The target is the medium/long-chain acyl-CoA thioesterase YigI from Burkholderiales.

Target sequence: MDAVKPQGEGDDEFCLDNPALESIGVRITRWRDDYVELELPLAPNMLNRSRVVHGGTICTLLDAATGYSGLYSAPGEAARHAVTLSLTSNFLSNGTGKLLTAKGMVDRRGRSIFFSRAEVWLDGELLVATGVATMKYLK

Starting minibinder sequence: MIEFSFTDDDKDEGIARVQSALNELSGDGNPVAVILYDPEDKTYAVRIIPFAGDEEQFNELFGDDDPNVIALKKQ

In silico complex, binder last:
């Protein structure tokens, strides 16, 4: 069921264009100006010895959400890319579960740099981490 | 991360305060203040971020022609 994913007309589907994220199962579920939602179904290789979500997996989603929040392009516009200049994370909680979701939003946008923030949630109920980023658009 | 804002009425004073705050930071490395101007609400938002690059890398990342971005180095 793709109820959270808008249907494209032609080839306007949400594309990460990021082999690393695609290979672990990250998907964009909502994407608009200055805002993105991501999801990642958890696999055993994303858990630590205590069977809770590995901190690196959480950081990967924080980086993706803070980055993609500023990369939405309207249909017909060229895709945009960015690199992370700084990411600060706060790990608030952890647990076991089946799905991570992330919400990213732009706080302030310049032409070449933007500030953004993100949250990562476990099973839609437990806020496990927040992050803030400074991002640089690539030419 | 240090974050604050000021209006464009106070541009020169705001930038000077950011420079002073940046200069007073202790520690290793060369932090950078990134200041973004929003022309619609006429405010500047500031973040001070860590940076370990040299002058060439600084100019590559922050020295372009973006009129809404000001980057300051510790003096």
């Amino acid at each position: 069921m793709d109820a959270v994913k808008p249907q494209g007309e032609g080839d306007d589907e949400f594309c990460l264009d990021n082999p690393a994220l695609e290979s672990i199962g990250v998907r964009i579920t909502r994407w608009r100006d200055d805002y993105v939602e991501l999801e990642l179904p958890l696999a055993p290789n994303m858990l630590n010895r205590s069977r809770v979500v590995h901190g690196g997996t959480i950081c990967t989603l924080l980086d993706a959400a803070t980055g993609y929040s500023g990369l939405y392009s309207a249909p017909g516009e060229a895709a945009r890319h960015a690199v992370t200049l700084s990411l600060t994370s706060n790990f608030l909680s952890n647990g076991t579960g089946k799905l991570l979701t992330a919400k990213g939003m732009v706080d302030r946008r310049g032409r070449s740099i933007f500030f953004s923030r993100a949250e990562v949630w476990l099973d839609g109920e437990l806020l496990v981490a927040t992050g803030v980023a400074t991002m640089k658009y690539l030419k | 991360m240090i974050e604050f804002s000021f209006t464009d009425d106070d541009k020169d004073e705001g930038i000077a305060r950011v420079q002073s705050a940046l200069n007073e930071l202790s520690g290793d490395g060369n932090p950078v203040a990134v200041i973004l101007y929003d022309p619609e609400d006429k405010t500047y938002a500031v973040r001070i971020i860590p940076f370990a690059g040299d002058e060439e890398q600084f100019n590559e990342l922050f020295g372009d022609d973006d009129p809404n971005v000001i980057a300051l180095k510790k003096q």

All structures and effects on binding described here are computed predictions, not measurements.

Design 1 introduces D38L+L61P into the starting binder, the initial running best. Binder D38 rests against target R108, while L61, in helix 2, touches target L85 and makes a backbone hydrogen bond to K136. Computationally, the double mutant compares unfavorably with the running best and is dropped. No reliable binding mode emerges. Proline may distort the helix, but the two mutations cannot be judged separately.

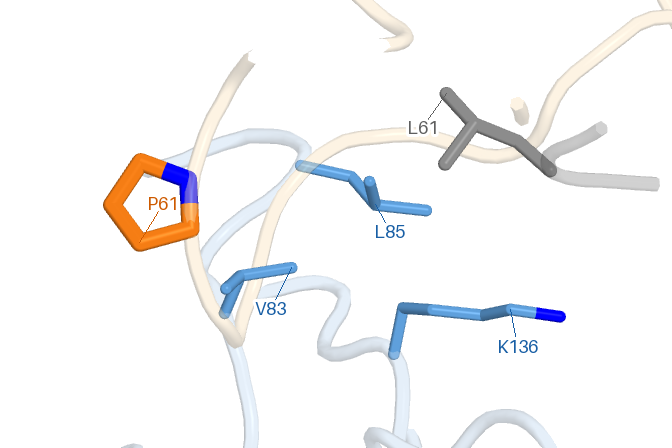
L61P, overlaid on the earlier pose near target V83, L85 and K136, with the old side chain gray, the new one orange and target residues blue. Only one of the repeated predictions is pictured each time, with dashes for its possible hydrogen bonds; some don't hold up in repeat predictions, and the text doesn't count them.

Design 2 makes D41T in a binder loop that only grazes target R108. The mutant is predicted to bind about as well as the running best and is not kept. T41 finds no lasting contact, and although binder L36 gains a backbone hydrogen bond to R108, neither change seems to matter much.

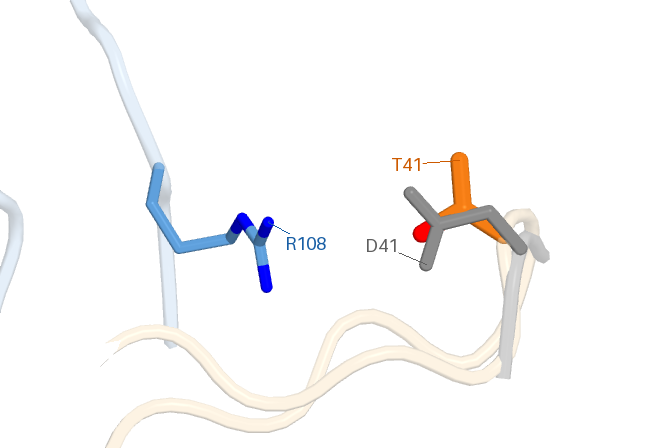
D41T beside target R108.

Design 3 carries L61Y+D64H, replacing the leucine against target L85 and a loop aspartate that forms a salt bridge with target K136. With this pair included, the binder is expected to track the running best, which stays unchanged. Y61 keeps the backbone hydrogen bond and lies against both L85 and K136, whereas H64 disengages and binder D66 and V69 lose some packing. A gain at one position may offset a loss at the other.

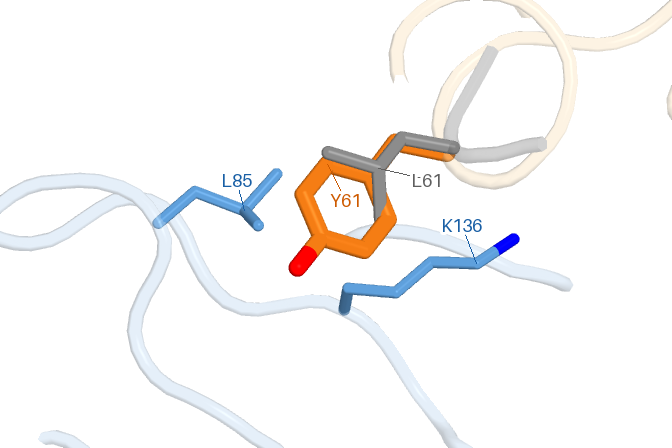
L61Y with target L85 and K136.

Design 4 makes R47Y in strand 3, where the arginine pairs with target D107, lies on F115 and hydrogen-bonds to the A133 backbone, close to the like charge of R117. In the computation, this binder binds less well than the running best and is discarded. It cannot be placed with confidence, possibly because a rigid ring fits poorly where a flexible polar chain reached.

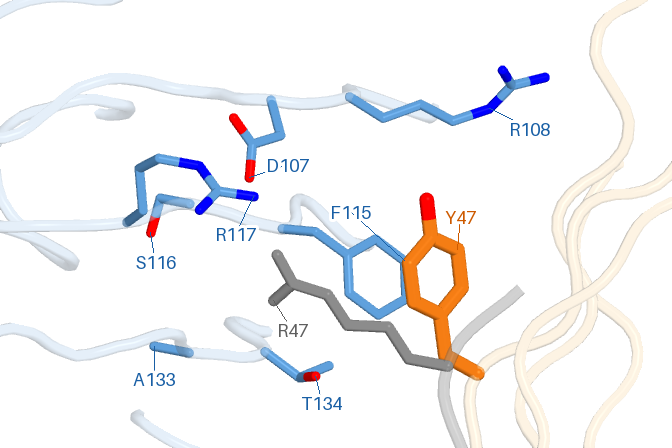
R47Y among target D107, F115, R117 and A133.

Design 5 makes A45E on the same strand, at an alanine touching target R108 and F115. By prediction, the mutant should bind just as the running best does, so alanine stays. E45 keeps both contacts, and it and binder D38 form salt bridges with R108. Repulsion from nearby target D107 may cancel the benefit.

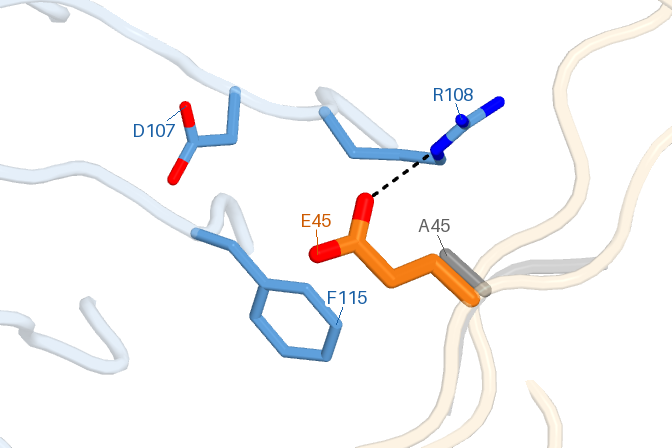
A45E with target D107, R108 and F115.

Design 6, D66K, reverses the charge of a loop residue that nestles against target R111 and S112 and hydrogen-bonds to both. With lysine here, modelled binding remains close to the running best, and the mutation is not adopted. K66 has no stable partner, but contacts shift elsewhere. New hydrogen bonds from binder R47 to target T134 and from binder D64 to target R111 may compensate.

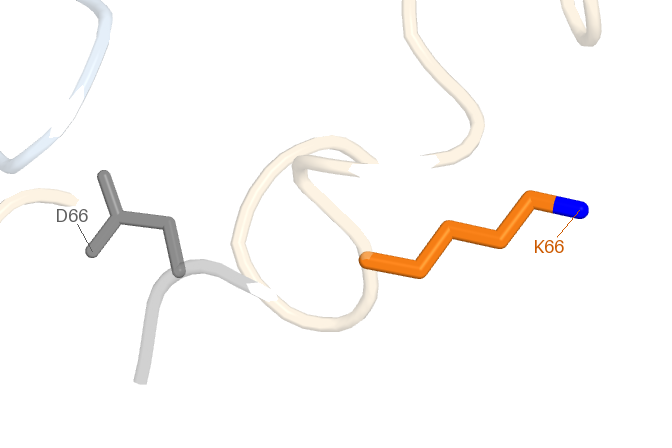
D66K, with the earlier binder overlaid on the new pose and no target residue near enough to draw.

Design 7 makes L36I in strand 2, where the leucine sits among target R108, I113, F114 and F115. Computationally, this binder compares very favorably with the running best and replaces it. I36 keeps all these neighbors and adds a backbone hydrogen bond to R108. Binder D64 now touches target S112, while binder V69 leaves I113. The same hydrogen bond appeared with D41T to no advantage, so a likelier explanation is that β-branched isoleucine steadies the strand and fits this largely nonpolar patch better.

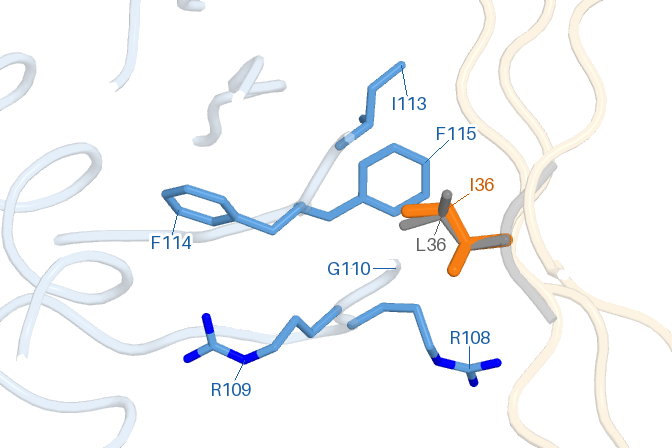
L36I against target R108, I113, F114 and F115.

Design 8 adds V34Y+V46L to the L36I binder. V34 contacts target I113 and F115, and V46 only brushes F115. The double mutant is predicted to bind far less avidly than the running best and is rejected. The complex has no dependable arrangement. Larger side chains may crowd the interface or disturb the binder's sheet, though this design cannot show which mutation is responsible.

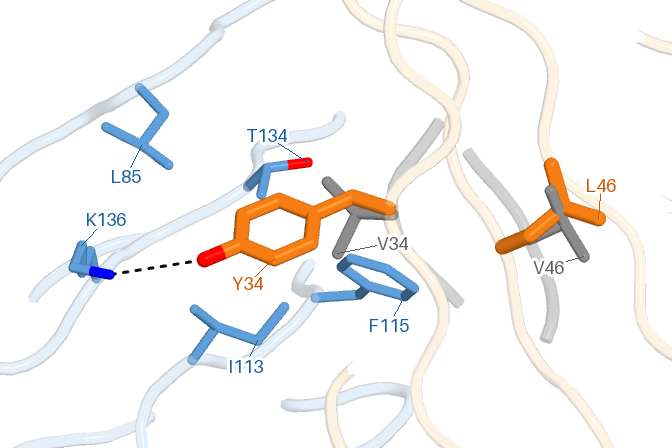
V34Y+V46L near target L85, I113, F115 and T134.

Design 9, D64G, removes the side chain that touches target S112 and pairs with K136. With glycine in place, the binder is expected to underperform the running best, so aspartate stays. G64 makes no persistent contact, although binder V69 returns to target I113. The missing salt bridge and a looser loop may both contribute, since the bridge was lost without a net penalty in L61Y+D64H.

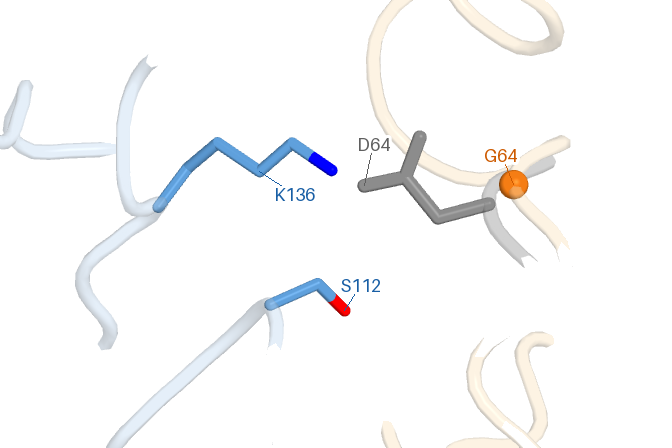
D64G with target S112 and K136.

Design 10 makes I36N, putting an amide where isoleucine meets target R108, I113, F114 and F115. Its computed binding compares very unfavorably with the running best, and I36 is retained. N36 still touches R108 and F115 and hydrogen-bonds to the I113 backbone, but packing against I113 and F114 disappears. Binder M1, D38 and T43 also lose contacts. A polar bond appears to be a poor substitute for nonpolar bulk here.

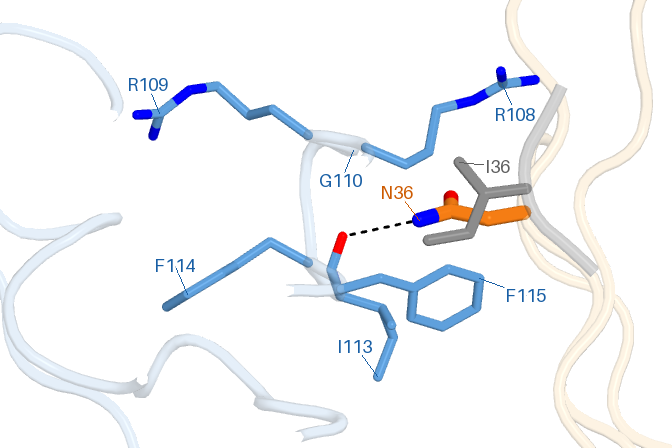
I36N among target R108, I113, F114 and F115.

Design 11 combines A45Y+R47Q. The alanine touches target R108 and F115, and the arginine reaches target D107, F115 and A133. The mutant is predicted to bind more avidly than the running best, and both mutations are carried forward. Y45 lies against R108 and F115 and hydrogen-bonds to R108, which loses its bonds to binder T43. Q47 stays on F115 and hydrogen-bonds to target T134, giving up the D107 salt bridge but also removing a positive charge near target R117. Fuller packing and reduced repulsion are both plausible, and neither mutation can be credited alone.

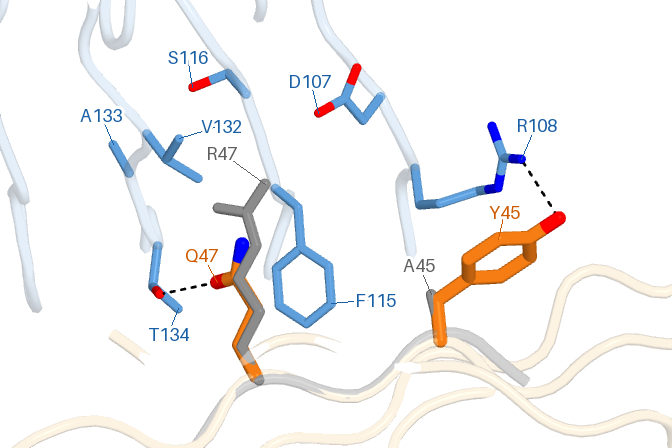
A45Y+R47Q with target D107, R108, F115 and T134.

Design 12, D66N, neutralizes the aspartate that hydrogen-bonds to the backbone of target R111 and S112 and to the S112 side chain. With this mutation, predicted binding falls far below the running best, and it is dropped. N66 keeps only a hydrogen bond to S112. Binder D64 also loses target S112 and K136, and binder Y45 leaves target F115. The carboxylate may anchor the loop by accepting bonds from backbone NH groups, but D66K was tolerated in the starting binder, so any such need seems to depend on context.

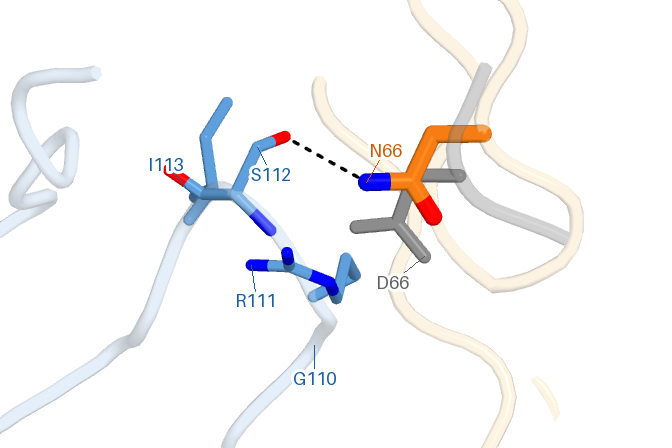
D66N beside target G110, R111, S112 and I113.

Design 13 makes E3L in strand 1, where the glutamate forms a salt bridge with target R117. Computationally, this binder fares much worse than the running best and is set aside. L3 has no consistent target contact, binder M1 leaves target A133, and binder Y45 leaves target F115. The charge pair probably helps hold this edge of the interface in position.

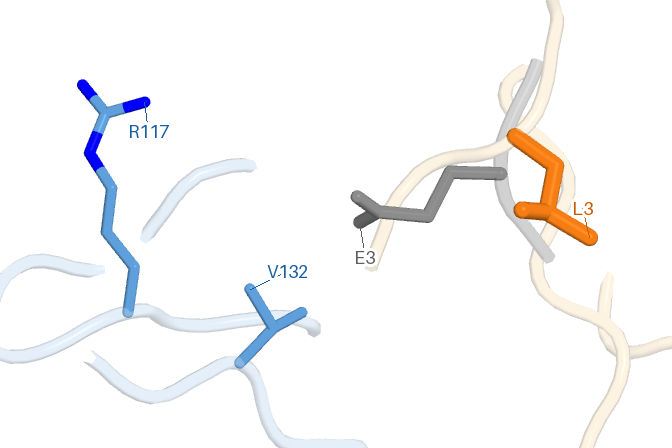
E3L near target R117 and V132.

Design 14, Q47F, replaces the glutamine that lies on target F115 and hydrogen-bonds to T134. The mutant is expected to bind far less avidly than the running best, so Q47 remains. As with R47Y, no trustworthy binding mode is found. Together, the two results suggest that this position suits a flexible polar side chain and accommodates aromatic rings poorly.

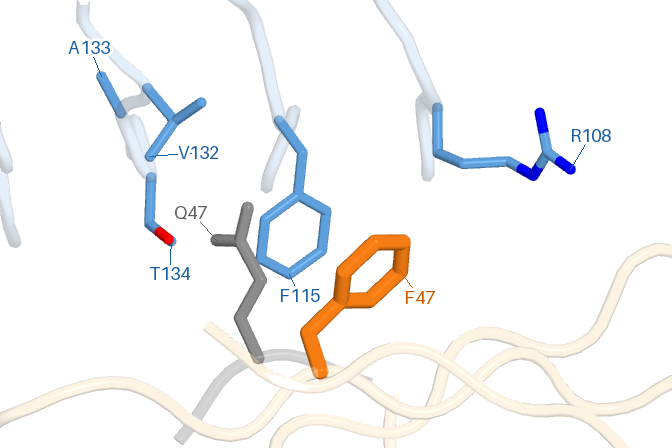
Q47F among target R108, F115, A133 and T134.

Design 15 makes V34Y alone, enlarging the valine that contacts target I113 and F115. With tyrosine here, the binder is predicted to trail the running best by a wide margin and is not kept. Y34 additionally reaches target L85 and T134, but binder I36, Y45 and F62 lose their contacts with target F114, F115 and I113, respectively. The ring seems to wedge the surfaces apart, which could also account for the V34Y+V46L result.

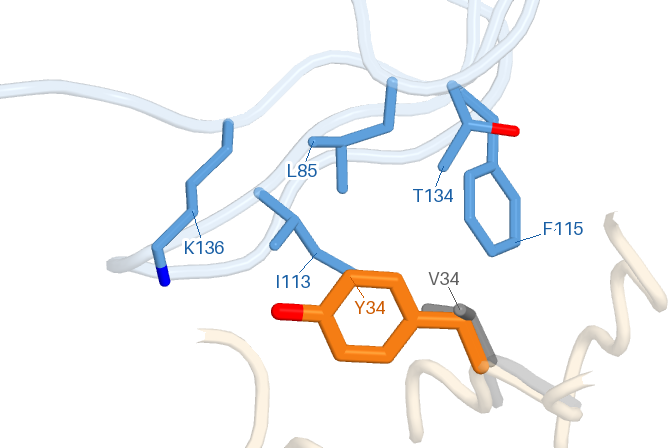
V34Y with target L85, I113, F115 and T134.

Design 16 makes D8S at a loop position with no regular target contact. In the computation, this binder compares favorably with the running best and takes its place. S8 does not engage the target either. Binder E3 now lies near the like charge of target D107, and binder V34 and F62 lose touch with target I113. These contacts do not explain the gain.

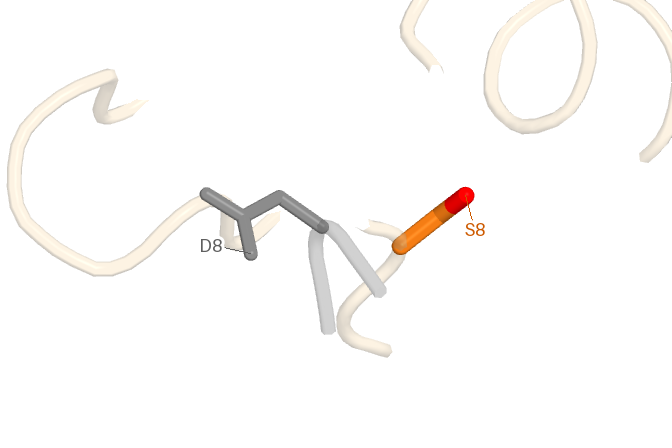
D8S, with no target residue close enough to draw.

Design 17, D64E, lengthens the acidic side chain that touches target S112 and pairs with K136. By prediction, the mutant should bind much as the running best does, and it is not adopted. E64 preserves both interactions and also reaches target K139, suggesting that either acid serves here.

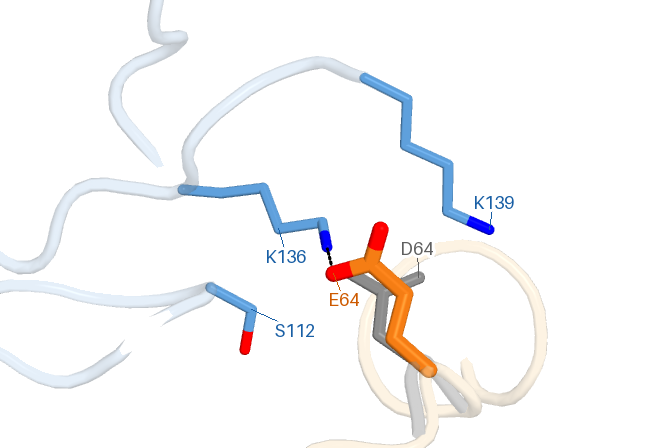
D64E with target S112, K136 and K139.

The overall best is design 16, which carries D8S+L36I+A45Y+R47Q and is predicted to bind far better than the starting binder, with a confidently modelled interface.

Final sequence: MIEFSFTSDDKDEGIARVQSALNELSGDGNPVAVIIYDPEDKTYYVQIIPFAGDEEQFNELFGDDDPNVIALKKQ

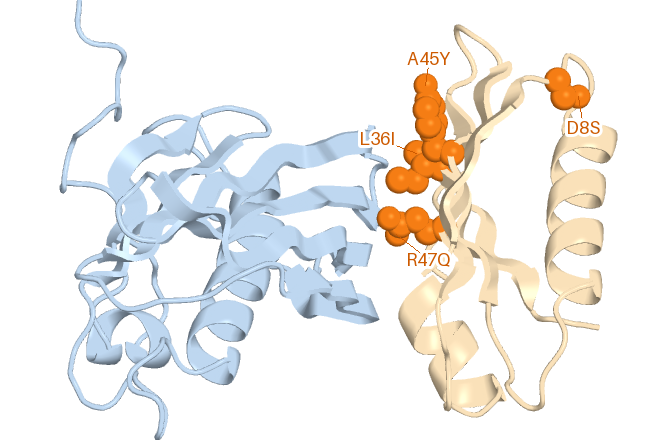
The final complex, with the target pale blue, the binder pale orange and side chains that differ from the start as orange spheres.

The predictions favor a binder whose sheet closely covers the target patch formed by R108, I113, F114 and F115. Isoleucine is preferred at binder position 36, with a compact valine at 34. Tyrosine at 45 and glutamine at 47 are favored as a pair, both resting on F115 while hydrogen-bonding to target R108 and T134, respectively. Nonpolar binder residues M1, I49, L61 and F62 extend the contact toward target V132, S86 and L85.

Around this center, the predictions favor glutamate at binder position 3 facing target R117, either acid at 64 facing target K136 and, in the improved binder, aspartate at 66 against the target's R111–S112 loop. Serine at 8 helps for no evident structural reason. They disfavor aromatic rings at 34 or 47, asparagine at 36 or 66, leucine at 3 and glycine at 64, and possibly proline at 61, which was tried only alongside D38L.